Student: Which surface of the target does this binder cover?

Tutor: The target is a Mesorhizobium nucleotidyl transferase of the AbiEii/AbiGii toxin family. The binder, a 77-residue minibinder, lays its second and third helices across a short helix, the neighbouring loops and a strand. All structures and binding effects here are computed, and none is measured.

Student: Here is the target: MKEFKRPEHRIIAETLGLMDREFLAANQCWFGGGTAIVMKLGEYRRSLDVDFLCADADGYRELRTRATERGVRAFFPEAVEAVRDFQIDQYGLRTVLRLKGQLIKFEIIR

And the starting binder, our first template: HLTEEELSEQIVKKANGLMESLHREGKPASEIMDRALELIEEELAKAMSRLEPPQIDRIYKKAVRAAVRKLNRLQSQ

Folding the sequences together gives this model.
Amino acid sequence: MKEFKRPEHRIIAETLGLMDREFLAANQCWFGGGTAIVMKLGEYRRSLDVDFLCADADGYRELRTRATERGVRAFFPEAVEAVRDFQIDQYGLRTVLRLKGQLIKFEIIR
Amino acid sequence: HLTEEELSEQIVKKANGLMESLHREGKPASEIMDRALELIEEELAKAMSRLEPPQIDRIYKKAVRAAVRKLNRLQSQ
């Protein structure tokens, strides 16, 4: 298992490991922001955003419904602290997570 | 050397071509997307020494967004 050299990226990796990835993939939602490539290509810069991309209308509707009903638990079965409620609109859903003292901007963008 | 825009277009074109081929083979959407992401990452790895970090980010975001849109089009056929 690859260990990331930057502490913040280890925390991002842990955050991703706590997610229900099968639920996200089933709804055409993919980890695809700048942090994804930074972690894959040798951590050439610091990145603290976790961005998912969901262009499928039915998939996004399901994600939005689940987030409205369950909040953070829609995506994190083992509860991760969110410092605010999800901001949800037609273009995405957004919050800030806190894990091990690290603030992580979390977005699912349509 | 290709410009940022030219490299982006090349990567998108390659990814779309791979995705069409896998779709014709009957591969599931998750496999098609995983393979497209792998290709995008590989192409960027080849070019990253010639790119600044903001360029890598822009190319990656553009290519992934294009791949997601392509997948959506293929699934609605």
């Amino acid at each position: 298992m690859k260990e990331f050299k930057r502490p913040e990226h280890r925390i991002i990796a842990e955050t991703l490991g706590l997610m229900d990835r099968e639920f996200l993939a089933a709804n055409q939602c993919w980890f695809g922001g700048g942090t994804a490539i930074v972690m894959k290509l040798g951590e050439y810069r610091r990145s603290l955003d976790v961005d998912f991309l969901c262009a499928d209308a039915d998939g996004y509707r399901e994600l939005r419904t689940r987030a409205t009903e369950r909040g953070v638990r829609a995506f994190f079965p083992e509860a991760v602290e969110a410092v605010r409620d999800f901001q949800i609109d037609q273009y995405g859903l957004r919050t800030v997570l806190r894990l091990k003292g690290q603030l992580i901007k979390f977005e699912i963008i349509r | 050397h290709l410009t940022e825009e030219e490299l982006s277009e090349q990567i998108v074109k390659k990814a779309n071509g791979l995705m069409e081929s896998l779709h014709r083979e009957g591969k599931p959407a998750s496999e098609i997307m995983d393979r497209a992401l792998e290709l995008i990452e590989e192409e960027l790895a080849k070019a990253m020494s010639r790119l600044e970090p903001p360029q890598i980010d822009r190319i990656y975001k553009k290519a992934v967004r294009a791949a997601v849109r392509k997948l959506n089009r293929l699934q609605s056929q």

What touches what?

Tutor: The binder's Glu41, Leu44, Ile56 and Tyr60 surround the target's Ile37. On one side, binder Asp57 meets target Tyr44 and Arg45. On the other, binder Met33 rests on target Trp30, while Val68 and Asn72 reach target Ala55 and Asp56.

Student: Are the binder mutations p.Ala29Asn and p.Arg65Phe predicted to strengthen its hold on the target?

Tutor: No, predicted binding stays roughly where it was. Ala29 only grazes the target's Gln28, and Arg65 its Leu53, Ile109 and Arg110, so there may be little to lose. This candidate's placement is uncertain, and the template stays.

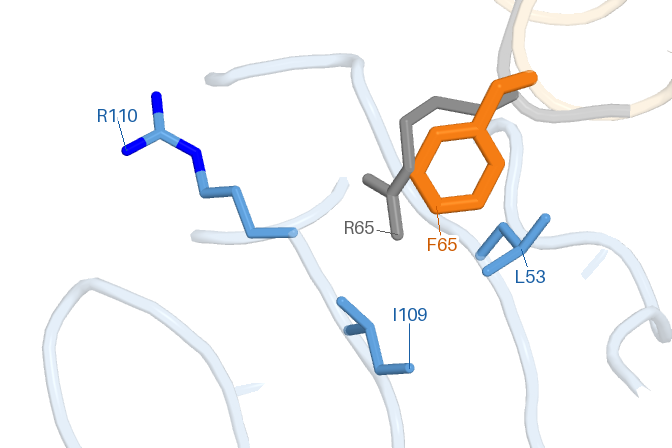
The p.Arg65Phe site near target Leu53, Ile109 and Arg110, with the old side chain gray, the new one orange and target residues blue. The close-ups each come from a single predicted structure, whose polar contacts are dashed; the text follows the consensus of the predictions, so the two can differ.

Student: Evaluate the effect of p.Ala45Ile on predicted affinity.

Tutor: Predicted affinity decreases. Ala45, in the second helix, brushes the target's Leu41. A branched isoleucine may crowd that spot, though no dependable pose emerges to show it.

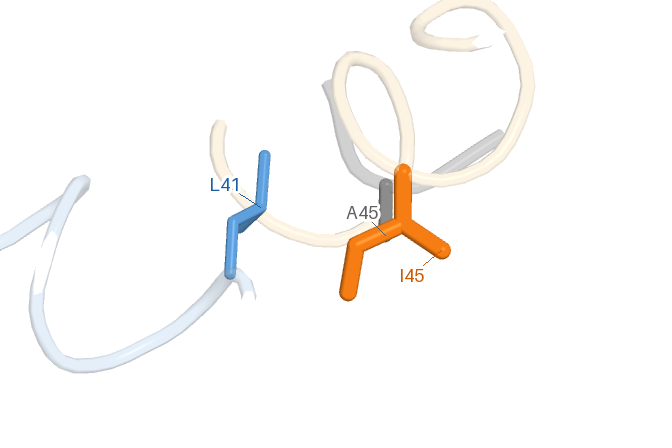
The p.Ala45Ile site beside target Leu41.

Student: Is p.Ile56Phe predicted to be a gain-of-affinity mutation?

Tutor: No, it reduces predicted affinity. Ile56, in the third helix, nestles against the target's Ile37 and Tyr44. The candidate cannot be placed reliably, but I suspect a rigid ring fits there less well than isoleucine.

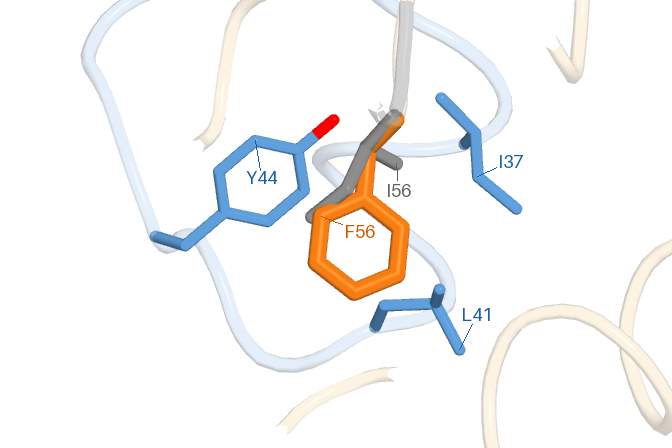
The p.Ile56Phe variant laid onto the template's pose, with target Ile37, Leu41 and Tyr44.

Student: Relative to the template, would p.Gln75Arg be expected to raise or lower binding?

Tutor: Neither; binding is predicted to be about unchanged. Gln75, near the end of the third helix, has no lasting target contact, and the model leaves the arginine's partners unclear. The template stays.

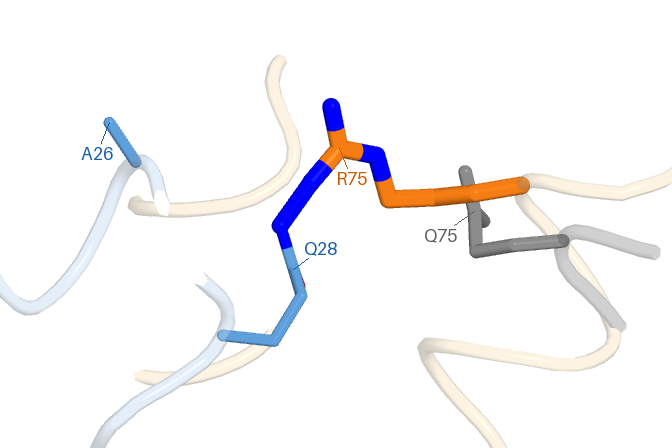
The p.Gln75Arg site with target Ala26 and Gln28.

Student: Would p.Val68Ala together with p.Gln75Arg be expected to hurt how the binder sticks?

Tutor: No, the pair is predicted to help, and this candidate becomes the template. Val68 presses on the target's Ala55, whereas alanine sits lightly among Trp30, Leu53 and Ala55. Arg75 now reaches target Gln28 and forms a salt bridge with Asp56. Binder Arg65 gains a hydrogen bond to the backbone of target Arg110, though Val64 leaves target Leu53. Since Arg75 alone changes little, the smaller residue at 68 probably matters, perhaps by letting the helix settle.

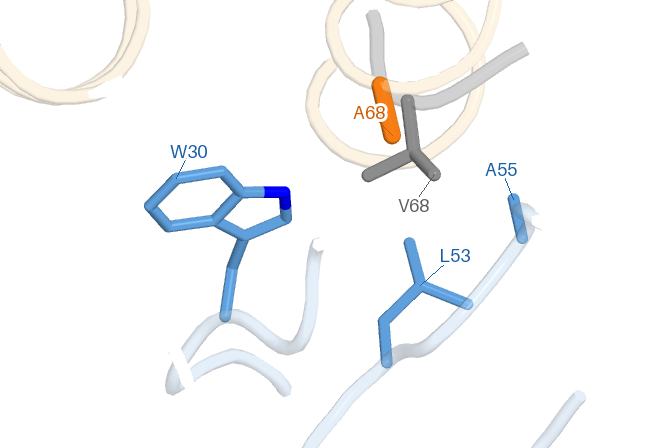
The p.Val68Ala site among target Trp30, Leu53 and Ala55.

Student: Does p.Asn72Ser strengthen the binder's modelled hold?

Tutor: Yes, it strengthens predicted binding, and we carry it forward. Asn72 hydrogen-bonds to the backbone of target Ala55 and leans on Asp56. Serine bonds to Asp56 itself, and a short hydroxyl plausibly suits that acidic residue. Binder Ala68 also settles onto target Leu53. Arg75 loses its salt bridge and its packing on Gln28, so those look dispensable.

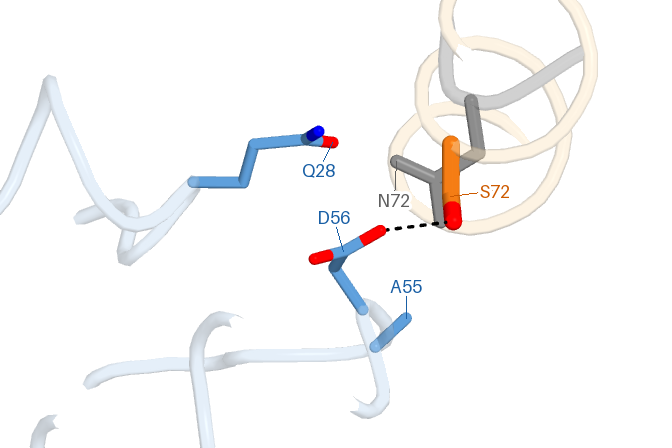
The p.Asn72Ser site with target Gln28, Ala55 and Asp56.

Student: Evaluate the effect of p.Leu44Trp with p.Ser72Arg.

Tutor: Predicted affinity decreases sharply, and no reliable pose remains. In the template, Leu44 lies against target Ile37 and Ser72 bonds to target Asp56. Both replacements are much larger, so either could force the surfaces apart.

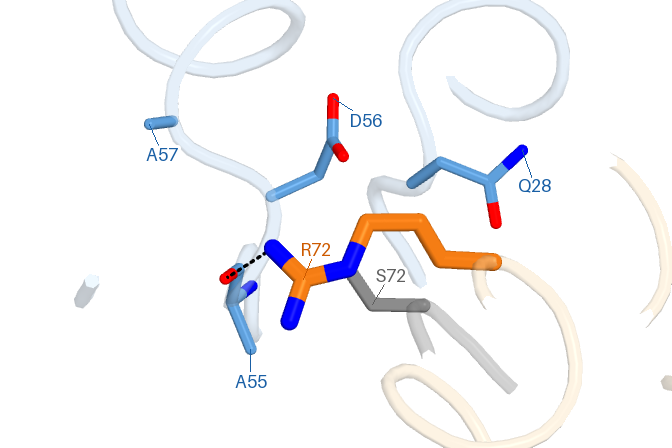
The p.Ser72Arg site with target Gln28, Ala55, Asp56 and Ala57.

Student: Is p.Met19Val with p.Glu42Gly predicted to be a gain-of-affinity pair?

Tutor: Yes, predicted affinity improves, and both enter the template. Neither position, in the first and second helices respectively, keeps a target contact before or after. Elsewhere, binder Ala29 gains packing on target Trp30, while Leu71 loses it and Ala68 eases off target Leu53. These contacts don't explain the gain, and neither mutation can be credited alone.

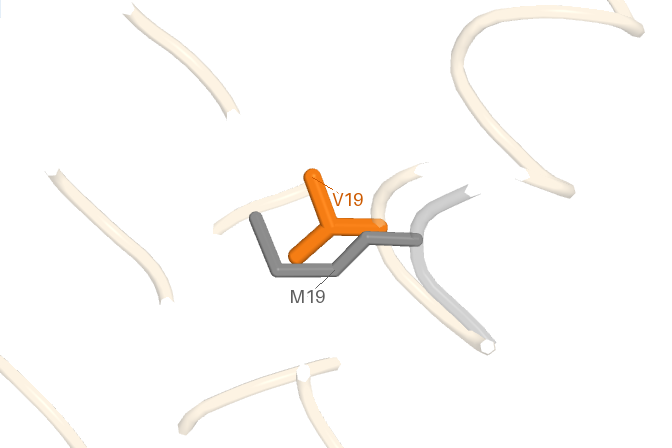
The p.Met19Val site, with no target residue close enough to be drawn.

Student: Relative to the template, would p.Tyr60Arg be expected to raise or lower binding?

Tutor: It is predicted to lower it greatly. Tyr60 lies over the target's Gly32, Gly33, Ala36 and Ile37. Glycines leave backbone exposed, which a flat ring can cover well. A flexible, charged arginine probably cannot do the same, and the candidate has no trustworthy placement.

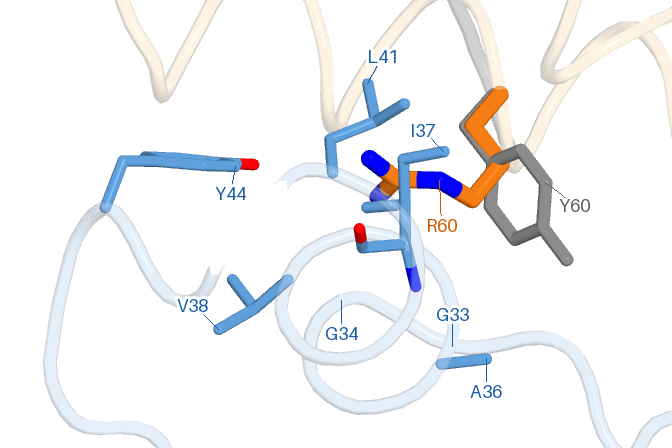
The p.Tyr60Arg variant laid onto the template's pose, near target Gly33, Gly34, Ala36 and Ile37.

Student: Would p.Arg69Ile with p.Arg75His hurt predicted binding?

Tutor: No, the predictions show no real effect, so the template stays. Arg69 rests on target Ala55, which isoleucine only skims. Position 75 brushes target Gln28 either way, and binder Ala29 loses its packing on target Trp30. Neither arginine's charge seems essential.

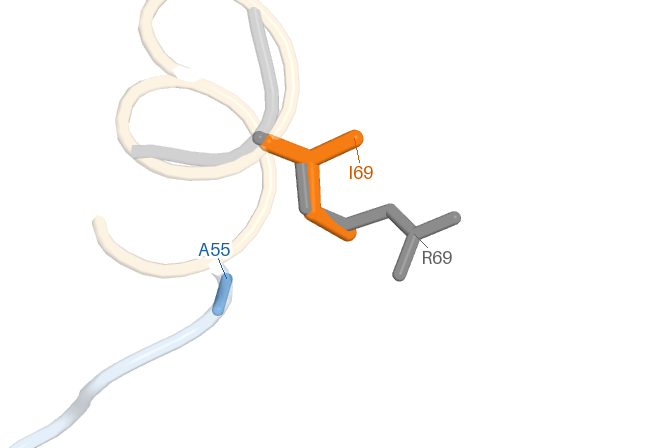
The p.Arg69Ile site beside target Ala55.

Student: Do p.Met33Ile and p.Ala45Met strengthen the binder's modelled hold?

Tutor: No, predicted binding gets much weaker. Met33 sits on target Trp30, and isoleucine adds Ala25 and Gln28 to that. Met45 presses on target Leu41, which alanine only grazes. More contact need not mean a better fit; the added bulk may strain how the second helix sits.

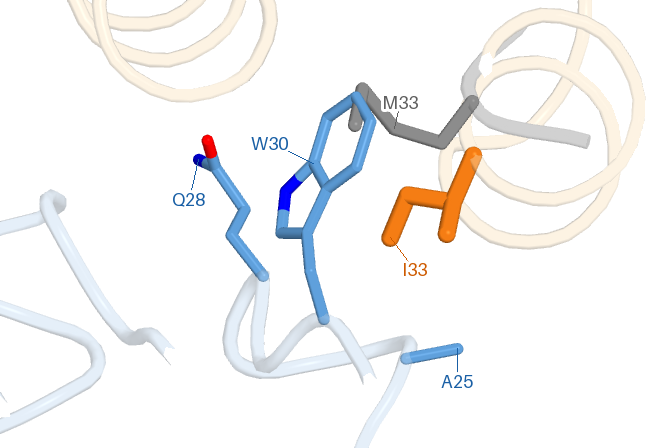
The p.Met33Ile site with target Ala25, Gln28 and Trp30.

Student: Evaluate the effect of p.Met33Ile with p.Ala45Thr.

Tutor: Predicted affinity decreases. Ile33 again touches target Ala25, Gln28 and Trp30, while threonine, like alanine, just skims Leu41. Binder Ala36 and Leu37 replace Ala29 on Trp30, and Glu41 leaves target Ile37. The loss is smaller than with Met45, the only difference between these candidates, which suggests limited room at 45. Ile33's own share remains unknown.

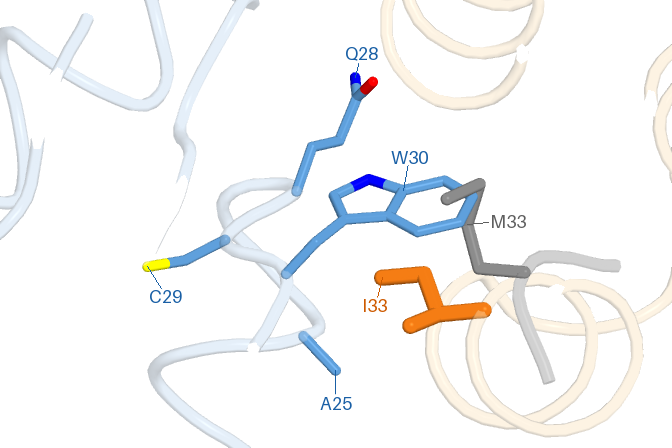
The p.Met33Ile site with target Ala25, Gln28, Cys29 and Trp30.

Student: Is p.Ala68Val, restoring the original residue, predicted to be a gain-of-affinity mutation?

Tutor: No, it reduces predicted affinity by a large margin. Alanine lightly touches target Gln28, Trp30, Leu53 and Ala55, whereas valine bears on Trp30 and Leu53. Binder Val64 regains Leu53, but Ile56, Arg65 and Arg69 lose their packing on target Ile37, Leu53 and Ala55, respectively. This single change isolates position 68, and I infer that valine props the third helix out of its preferred position.

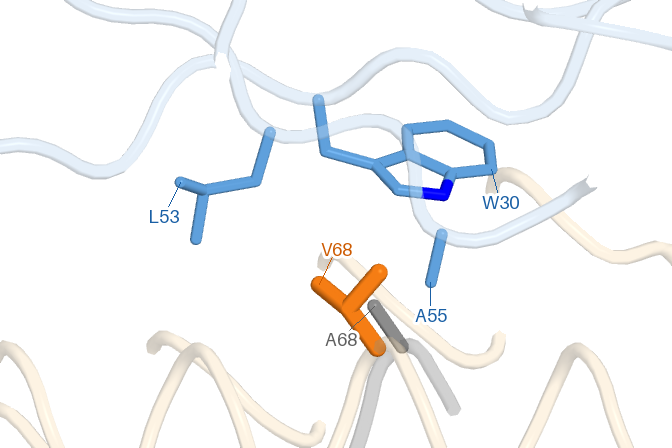
The p.Ala68Val site among target Trp30, Leu53 and Ala55.

Student: Relative to the template, would p.Met33Gln with p.Glu41Ala be expected to raise or lower binding?

Tutor: The pair is predicted to lower it. Glutamine still lies on target Trp30, but is more polar than methionine. Glu41 spans target Ile37 and Lys40, while alanine keeps only Lys40 and offers no opposite charge. Either change could account for the predicted loss.

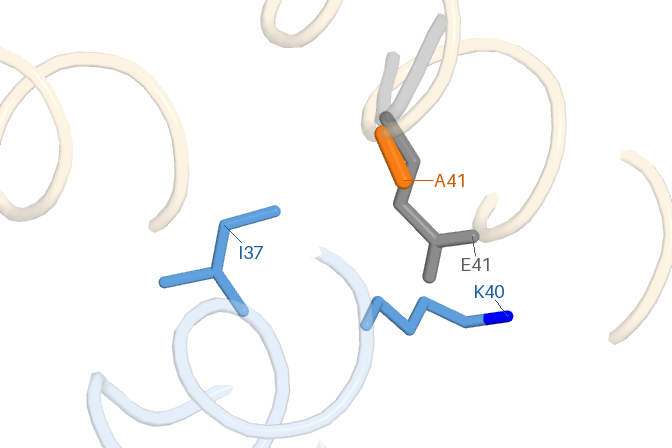
The p.Glu41Ala site with target Ile37 and Lys40.

Student: Would p.Met48Leu with p.Ala68Ser hurt predicted binding?

Tutor: Yes, the pair is predicted to hurt badly. Met48 fits against target Leu41 and Tyr44, which the shorter leucine hardly reaches. Ser68 gains a hydrogen bond to target Trp30, but binder Ala29 loses its packing there, as does Arg65 on target Leu53. Lost reach or a hydroxyl in a greasy spot could be responsible.

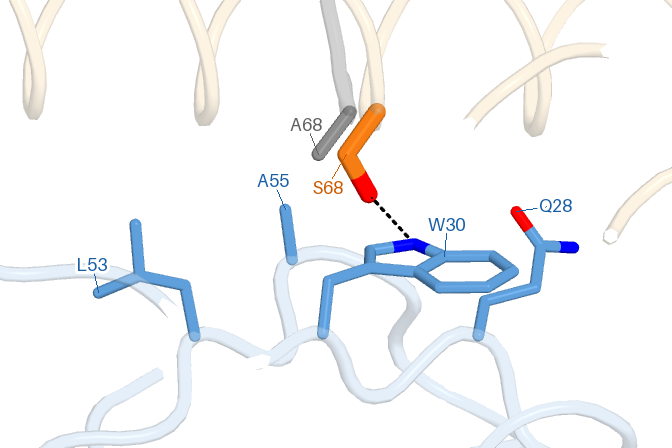
The p.Ala68Ser site with target Gln28, Trp30, Leu53 and Ala55.

Student: Does p.Asp57Ser strengthen the binder's modelled hold?

Tutor: No, predicted binding stays roughly level, and the template stands. Asp57's salt bridge to target Arg45 becomes a hydrogen bond, and binder Lys61 gains contact with target Gly33. Together these may offset the lost charge pairing.

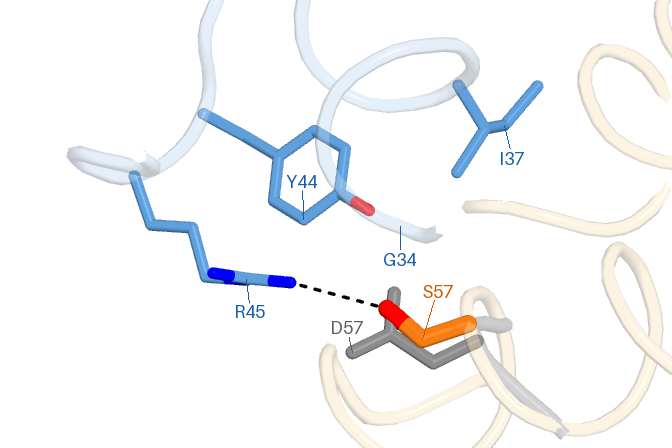
The p.Asp57Ser site with target Gly34, Ile37, Tyr44 and Arg45.

Student: Evaluate the effect of p.Asp57Glu on predicted affinity.

Tutor: Predicted affinity increases, and the mutation is kept. In the template, Asp57 pairs only with target Arg45. Glutamate retains that salt bridge, hydrogen-bonds to Tyr44 and lies against Gly34, although binder Arg69 leaves target Ala55. Since serine does about as well as aspartate, the extra reach probably matters more than charge alone.

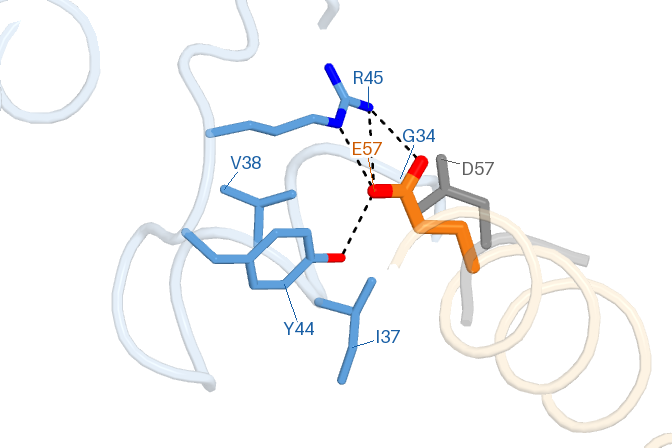
The p.Asp57Glu site with target Gly34, Ile37, Val38, Tyr44 and Arg45.

Student: Which design comes out best overall?

Tutor: That last candidate, predicted to bind far better than the start, with a confidently modelled interface. It carries p.Met19Val, p.Glu42Gly, p.Asp57Glu, p.Val68Ala, p.Asn72Ser and p.Gln75Arg.

Its sequence is: HLTEEELSEQIVKKANGLVESLHREGKPASEIMDRALELIEGELAKAMSRLEPPQIERIYKKAVRAAARKLSRLRSQ

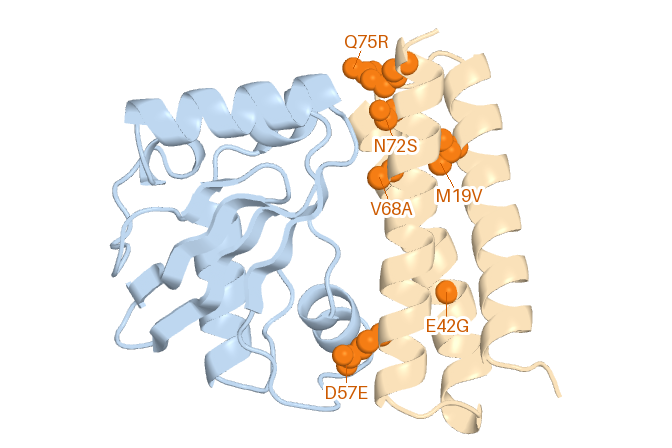
The whole final complex, with the target pale blue, the binder pale orange and side chains that differ from the start as orange spheres.

Student: So what does this target want from a binder?

Tutor: The predictions favor tyrosine at binder position 60, covering the target's glycine loop, and isoleucine at 56 against target Ile37. They favor glutamate at 57, long enough to reach both Tyr44 and Arg45 on the target, a small alanine at 68, and serine at 72 bonding to target Asp56.

The binder's Met33 on target Trp30, Glu41 on Lys40, Leu44 on Ile37, Met48 on Leu41 and Arg65 on Leu53 and Arg110 also carry the modelled interface, though each is only changed alongside another mutation. Binder positions 69 and 75 look tolerant.

The predictions disfavor arginine at 60, phenylalanine at 56, valine at 68 and, apparently, residues larger than alanine at 45. Extra bulk tends to lower predicted binding here, even when it adds contacts.